# An antibody Fv against RNA polymerase subunit M

The target is subunit M of the DNA-directed RNA polymerase from Acidianus, or possibly one domain of it. Its site centres on an acidic loop, flanked by helices and a lysine-rich stretch near the N-terminus.

Target sequence: MTNKKEKRTAIITQSDFLYGICVFRGQFLEHLFLDKNKDKLINSFKTSSIYNEVNTFDEDPLLKSICQNILDKLSQKINKIKS

Starting Fv: VH: EVQLVQSGAEVKKPGASVKVSCKASGYTFTFYKIYWVRQAPGQGLEWIGEINILKDKKNFNEKFKSRATLTVDTSTSTAYLELSSLRSEDTAVYYCARGNGFDYWGQGTLVTVSS VL: DIQMTQSPSSLSASVGDRVTITCKASQNVGSYLAWFQQKPGKAPKGLIRSASSLLSGVPSRFSGSGSGTDFTLTISSLQPEDFATYYCQQSDNLPYTFGQGTKVEIK

Modelled complex:
Amino acid sequence: MTNKKEKRTAIITQSDFLYGICVFRGQFLEHLFLDKNKDKLINSFKTSSIYNEVNTFDEDPLLKSICQNILDKLSQKINKIKS
Amino acid sequence: EVQLVQSGAEVKKPGASVKVSCKASGYTFTFYKIYWVRQAPGQGLEWIGEINILKDKKNFNEKFKSRATLTVDTSTSTAYLELSSLRSEDTAVYYCARGNGFDYWGQGTLVTVSS
Amino acid sequence: DIQMTQSPSSLSASVGDRVTITCKASQNVGSYLAWFQQKPGKAPKGLIRSASSLLSGVPSRFSGSGSGTDFTLTISSLQPEDFATYYCQQSDNLPYTFGQGTKVEIK
């Protein structure tokens, strides 16, 4: 039996100009990485201490929705400031 | 859009090998697992194995472990299944799929093994 | 290997009917259960993962329930495009295994 509680799942998504990686333990968001540049985002994630704790990226609908909502709110807030 | 595009149909003789390709696009290839599944004519689905590209780790159904090889080429975002020592029972449509829930599937590759 | 047994093997129903398909695992798989739809000549398409989580783009008439060994896929109002074979699949333990399929025919 695999110890599923100890492994983290990552979600990568985008909202407008903003890219994000959300790292979950179960349904709880533990870490968030953000960047306007996708390659920089990926590099930041891979060089972080969290990378070694992530087993895989996933498309879990619930986790994706949580992560997407966070990025949507952030990108909308940034766009409102620029306008 | 996420796409998985597989190589074309193959006809092989018993004892030969086949290598099926699966080219991915529309996402960060190295982040997600690639799963391989087959379906014999008129039959259900059978899991062959997986490759976790992020962690460079493979898992196989024991039924295929001695004959199946899973590889990737990250420069072309392409995954490969090679199945050796083919028998007529290996005649099937071979699929690649992405993600832990098989959220995107390739179109399938028919492999026919006949003398 | 974990055996996945679907019931029924086939069924016929009318447009608008509520259709229920069951899947039983030979041992506890928690919630690591997915449902797939496959139309003739096509690759399978994911419907539900983690027993009850609807995948993106899947109509809300599809729902899943259950945990442990007993799982159910429900189509609340069958549509003509739902003619297909449905498979459950466990991902709790290697090798991942599929049910034998349930063919749904629409009259």

All structures and binding effects here are computed, not measured. Numbering runs sequentially along each chain; antibody residues are marked heavy or light.

Initially, heavy Phe31 and Tyr32 lie against target Phe57, heavy Arg98 and light Arg49 pair with the acidic loop, and light Asp92 pairs with target Lys4. Each variant is built on and compared with the current lead, the best design so far.

## The heavy chain along the central loop

With heavy Tyr32Val + heavy Lys55Arg + light Tyr32Trp, predicted affinity falls sharply, and no reliable binding geometry emerges. Heavy Tyr32 normally covers target Phe57 through Glu59, heavy Lys55 hydrogen-bonds to the target backbone, and light Tyr32 has no stable contact. Valine may be too short to replace the ring, but the effects cannot be separated.

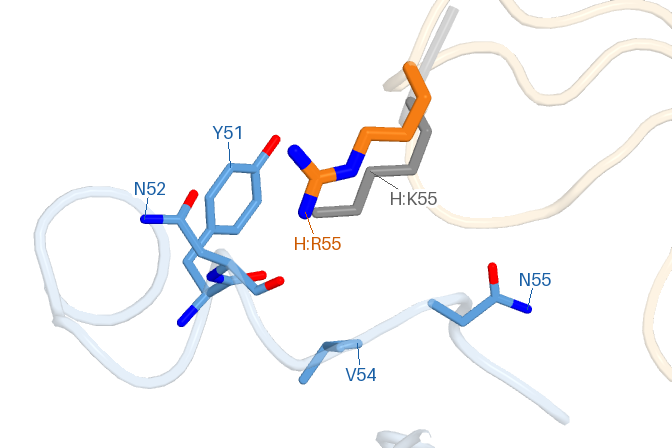
Heavy Lys55Arg is overlaid on the earlier pose near target Tyr51, Val54 and Asn55, with the old side chain gray, the new orange and the target blue. Only one of the repeated predictions is pictured each time, with dashes for its possible hydrogen bonds; only those that persist from model to model count as bonds in the text.

Heavy Thr30Ala + heavy Asn100Tyr + light Asp92Phe is expected to reduce affinity, and the pose is uncertain. Heavy Thr30 has no lasting contact to lose, but heavy Asn100 rests on target Asp58 and light Asp92 pairs with target Lys4. Bulky rings may suit those charged partners poorly.

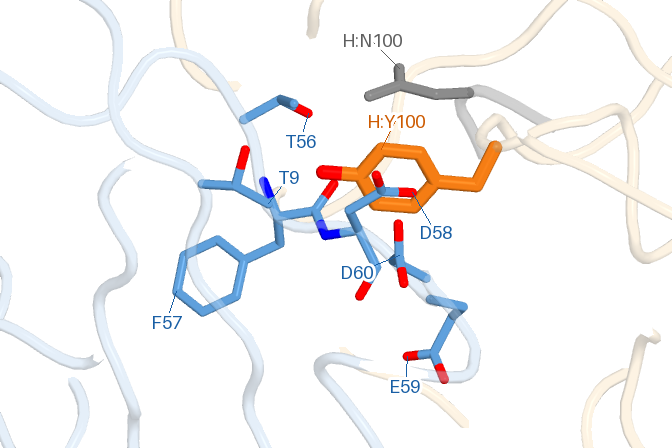
Heavy Asn100Tyr is overlaid on the earlier pose beside target Thr56 through Asp60.

Heavy Asn52Tyr, in CDR-H2, is predicted to destabilize the complex greatly. The asparagine hydrogen-bonds to the backbone of target Asn55; tyrosine probably cannot reproduce that bond, though its placement is unresolved.

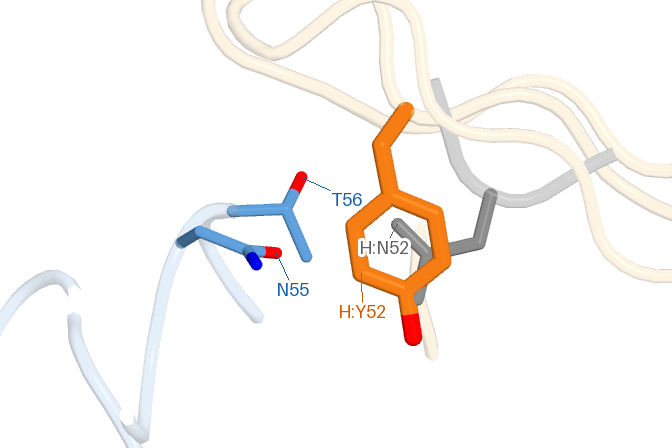
Heavy Asn52Tyr appears beside target Asn55 and Thr56.

For heavy Asn52Tyr + heavy Gly99Lys + heavy Asp103Thr, predicted affinity rises, making this the current lead. Heavy Tyr52 now lies against target Asn55 and Thr56, and heavy Lys33 gains a backbone hydrogen bond to that threonine. Neither new CDR-H3 residue holds a target contact, but replacing heavy Asp103 removes a negative charge near target Glu59. That relief may explain why the tyrosine is accommodated here.

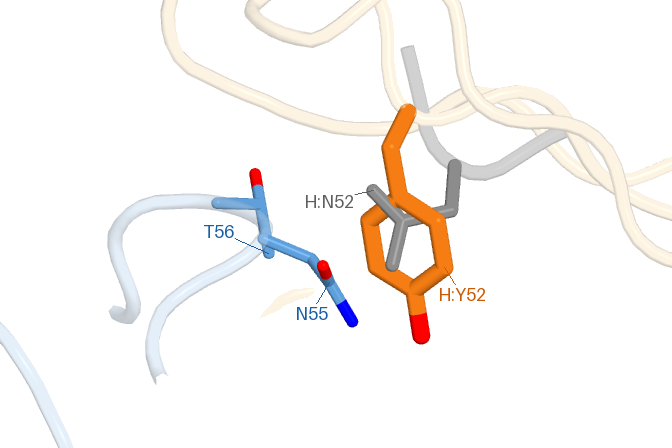
Heavy Asn52Tyr is drawn with target Asn55 and Thr56.

## The N-terminal lysines and the base of CDR-H3

Light Tyr32Leu + light Asp92Ser is expected to reduce affinity. In the current lead, light Tyr32 leans on target Lys7 and hydrogen-bonds to its backbone, while light Asp92 forms salt bridges with target Lys4 and Lys7. Leucine loses contact and serine only grazes target Lys4, suggesting that this basic stretch prefers the ring and the acid.

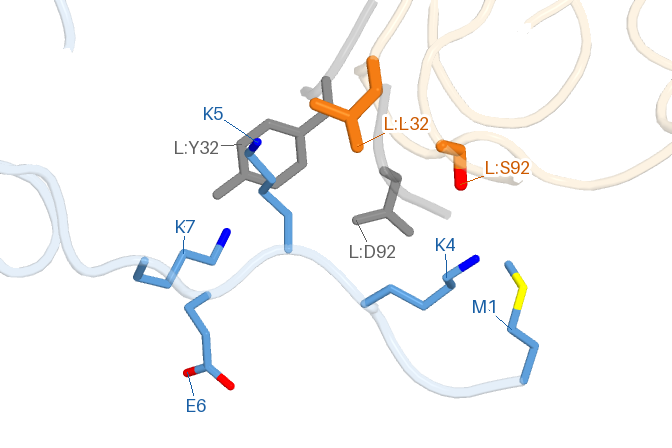
Light Asp92Ser and Tyr32Leu appear near target Lys4 and Lys7.

Predicted affinity falls steeply with heavy Arg98Asn + light Ser91Gln + light Asn93Val. Beforehand, heavy Arg98 only brushes target Glu59, light Ser91 makes a backbone hydrogen bond to target Lys7, and light Asn93 has no regular partner. The variant cannot be placed reliably, so the cause stays open.

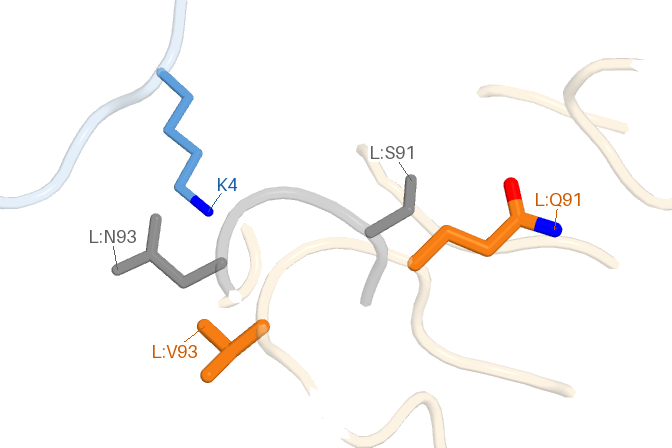
Light Ser91Gln and Asn93Val are shown with target Lys4.

Heavy Arg98Lys is predicted to stabilize the complex and is carried forward. A glancing contact with target Glu59 becomes a salt bridge. Since both side chains are positive, the gain probably comes from how lysine positions its charge.

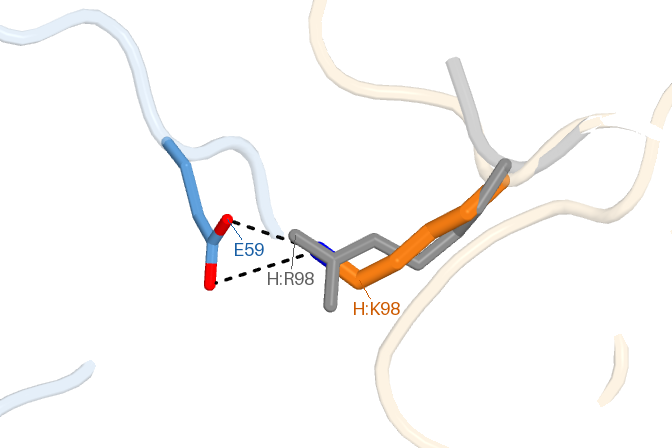
Heavy Arg98Lys is shown beside target Glu59.

## CDR-H1 and CDR-H3 around target Phe57 and Glu59

With heavy Phe31Tyr + light Tyr32His + light Ser91Tyr, predicted affinity falls. Heavy Tyr31 keeps the packing against target Ile12, Ile42 and Phe57. Target Lys7, however, loses its hydrogen bond from light position 32, its salt bridge with light Asp92 and its faint contact with light position 91. Heavy Tyr32 also loses its hydrogen bond to target Glu59. These polar losses plausibly explain the decline.

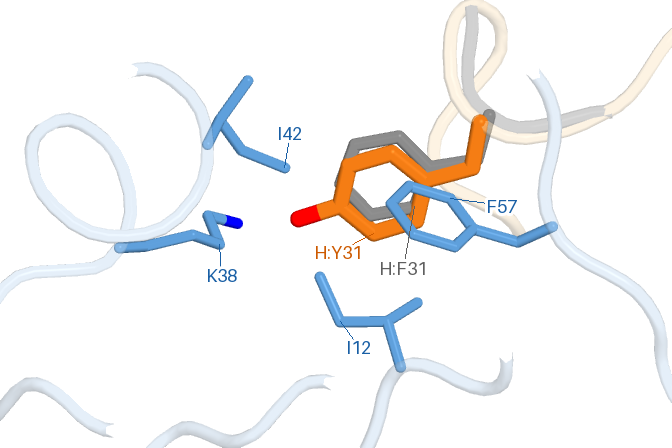
Heavy Phe31Tyr sits among target Ile12, Lys38, Ile42 and Phe57.

Heavy Tyr32Leu + light Tyr32Ser + light Asp92Glu is expected to reduce affinity greatly, leaving no dependable pose. It removes the rings that meet the central loop and target Lys7, and lengthens the acid facing the target lysines. Losing aromatic packing on both chains is a likely cause.

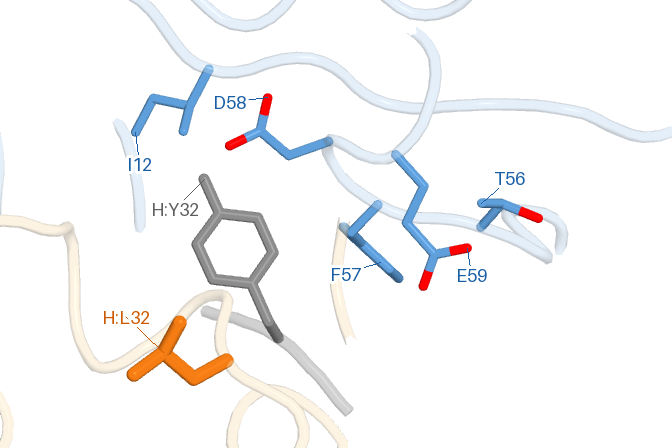
Heavy Tyr32Leu appears with target Phe57, Asp58 and Glu59.

Heavy Lys99Gly + light Leu94Thr is predicted to destabilize the complex. Neither original residue consistently contacts the target; the glycine just reaches target Glu59, and the threonine stays clear. The cost seems indirect: heavy Phe31 loses its backbone hydrogen bonds to target Thr56 and Phe57, and heavy Tyr32 its bond to target Glu59.

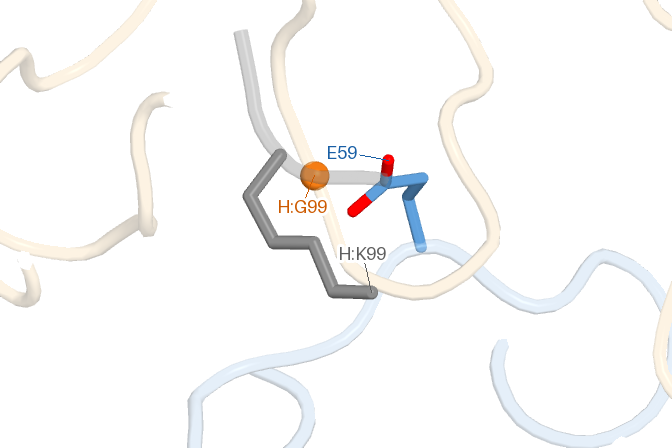
Heavy Lys99Gly is drawn near target Glu59.

With heavy Lys99Gly alone, predicted affinity falls sharply. Glycine again skims target Glu59, while heavy Tyr32 loses its hydrogen bond there and its packing on target Asp58. A more flexible CDR-H3 may unsettle its neighbours in this background, though the contacts do not explain the larger drop.

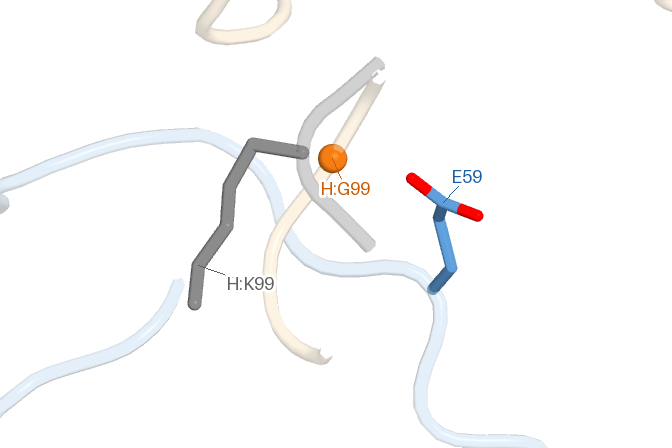
Target Glu59 is shown with heavy Lys99Gly.

Heavy Phe31Glu + heavy Lys99Gly is expected to enhance affinity and becomes the current lead. Heavy Glu31 gives up target Ile42 but keeps the other packing and backbone bonds, and adds a salt bridge to target Lys38. Heavy Asn100 gains hydrogen bonds to target Asp58 and Glu59, although heavy Tyr32 again loses its own. Only the glutamate distinguishes this variant from the previous one, so it earns the credit when heavy Gly99 is present, probably through the new charge pair.

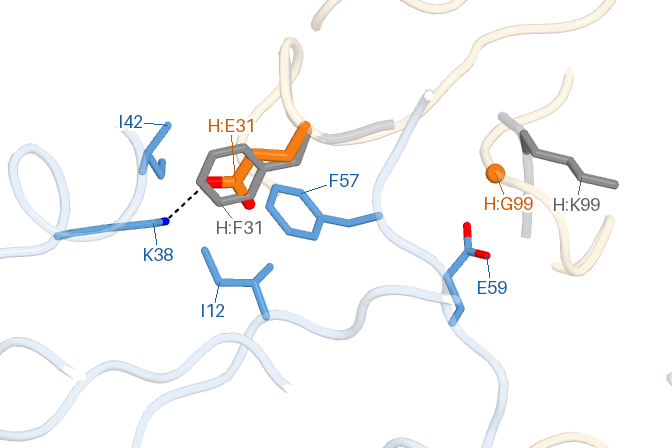
Heavy Phe31Glu and Lys99Gly appear with target Ile12, Lys38, Phe57 and Glu59.

Heavy Glu31Ser + heavy Tyr52Gly + heavy Asn100Thr is predicted to destabilize the complex. Serine retains the backbone bonds but loses target Lys38 and Ile12, glycine gives up target Asn55 and Thr56, and threonine only skims the acidic loop. A new hydrogen bond from heavy Thr103 to target Glu59 apparently cannot compensate.

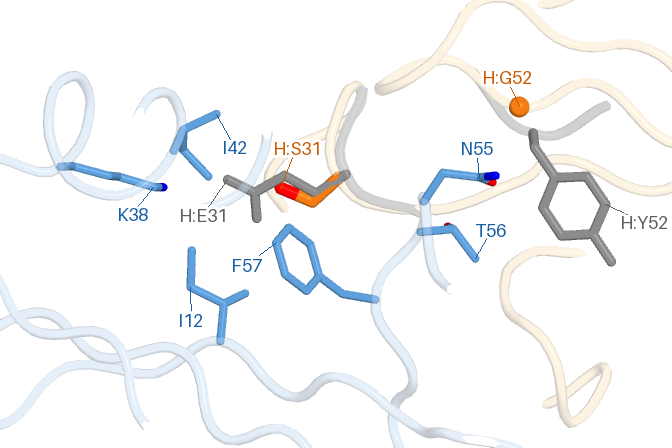
Heavy Glu31Ser and Tyr52Gly are shown with target Lys38, Asn55, Thr56 and Phe57.

## CDR-L2, CDR-H2 and the flanking helices

Predicted affinity rises with heavy Phe102Met + light Ser53Asn + light Leu94Thr, and all three are kept. None of the replaced residues holds a target contact. Now methionine brushes target Glu59, asparagine grazes target Asp60 and Leu62, and light Thr94 remains apart. Heavy Thr103 gains packing and a hydrogen bond with target Glu59, so the benefit may come from CDR-H3 settling differently.

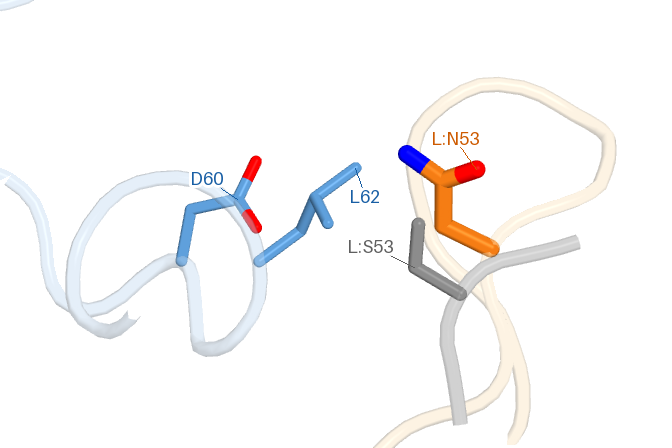
Light Ser53Asn is drawn beside target Asp60 and Leu62.

Heavy Tyr52Thr + heavy Lys55Val + heavy Thr103Asn is expected to reduce affinity substantially, and the antibody shifts. Heavy position 52 moves from target Asn55 and Thr56 to Phe57, while heavy position 55 trades target Tyr51 and Asn55 for Phe45, Lys46 and Phe57. Heavy Asn103 lets go of target Glu59, and heavy Glu31 swaps target Lys38 for Lys64. The new hydrophobic packing seems a poor replacement for the former arrangement.

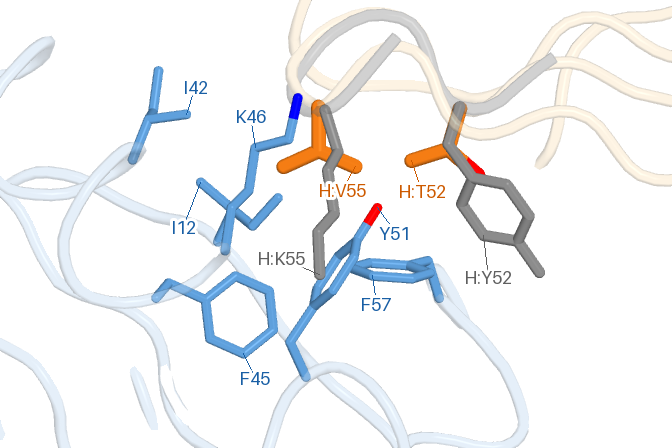
Heavy Lys55Val and Tyr52Thr appear near target Phe45, Lys46 and Phe57, with the old binder overlaid on the new pose.

## The whole interface

The best design carries heavy Phe31Glu + Asn52Tyr + Arg98Lys + Phe102Met + Asp103Thr and light Ser53Asn + Leu94Thr. Its predicted affinity is far above that of the start, and its interface is modelled with confidence.

Final Fv: VH: EVQLVQSGAEVKKPGASVKVSCKASGYTFTEYKIYWVRQAPGQGLEWIGEIYILKDKKNFNEKFKSRATLTVDTSTSTAYLELSSLRSEDTAVYYCAKGNGMTYWGQGTLVTVSS VL: DIQMTQSPSSLSASVGDRVTITCKASQNVGSYLAWFQQKPGKAPKGLIRSASNLLSGVPSRFSGSGSGTDFTLTISSLQPEDFATYYCQQSDNTPYTFGQGTKVEIK

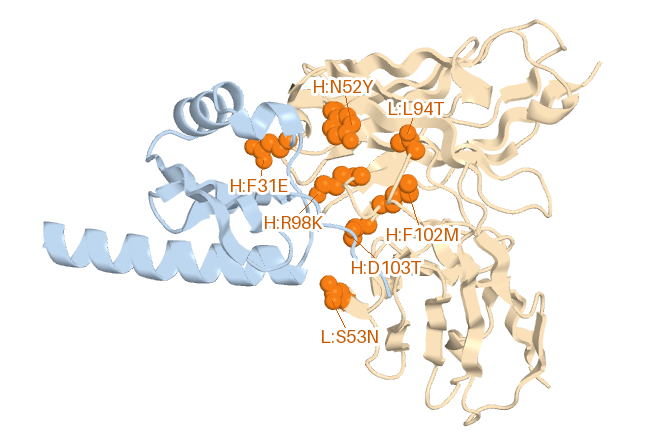
The final complex shows the target in pale blue and the binder in pale orange, with changed side chains as orange spheres.

The predictions favor a binder that follows the backbone of target Thr56 and Phe57 and matches the surrounding charges. Acids at heavy 31 and light 92 meet target lysines. The acidic loop prefers positive or neutral polar partners: light Arg49, heavy Asn100 and heavy Thr103. Lysine is favored at heavy 98, although its salt bridge is not among the final contacts. Tyrosines at heavy 32, heavy 52 and light 32 supply packing, alongside heavy Leu54 and Lys55.

The predictions argue against shrinking those tyrosines, neutralizing those acids or placing negative charge beside target Glu59, though this evidence comes from combined substitutions. Heavy Tyr52 and Gly99 depend on context: each lowers predicted affinity when introduced alone, and is favored only with accompanying changes.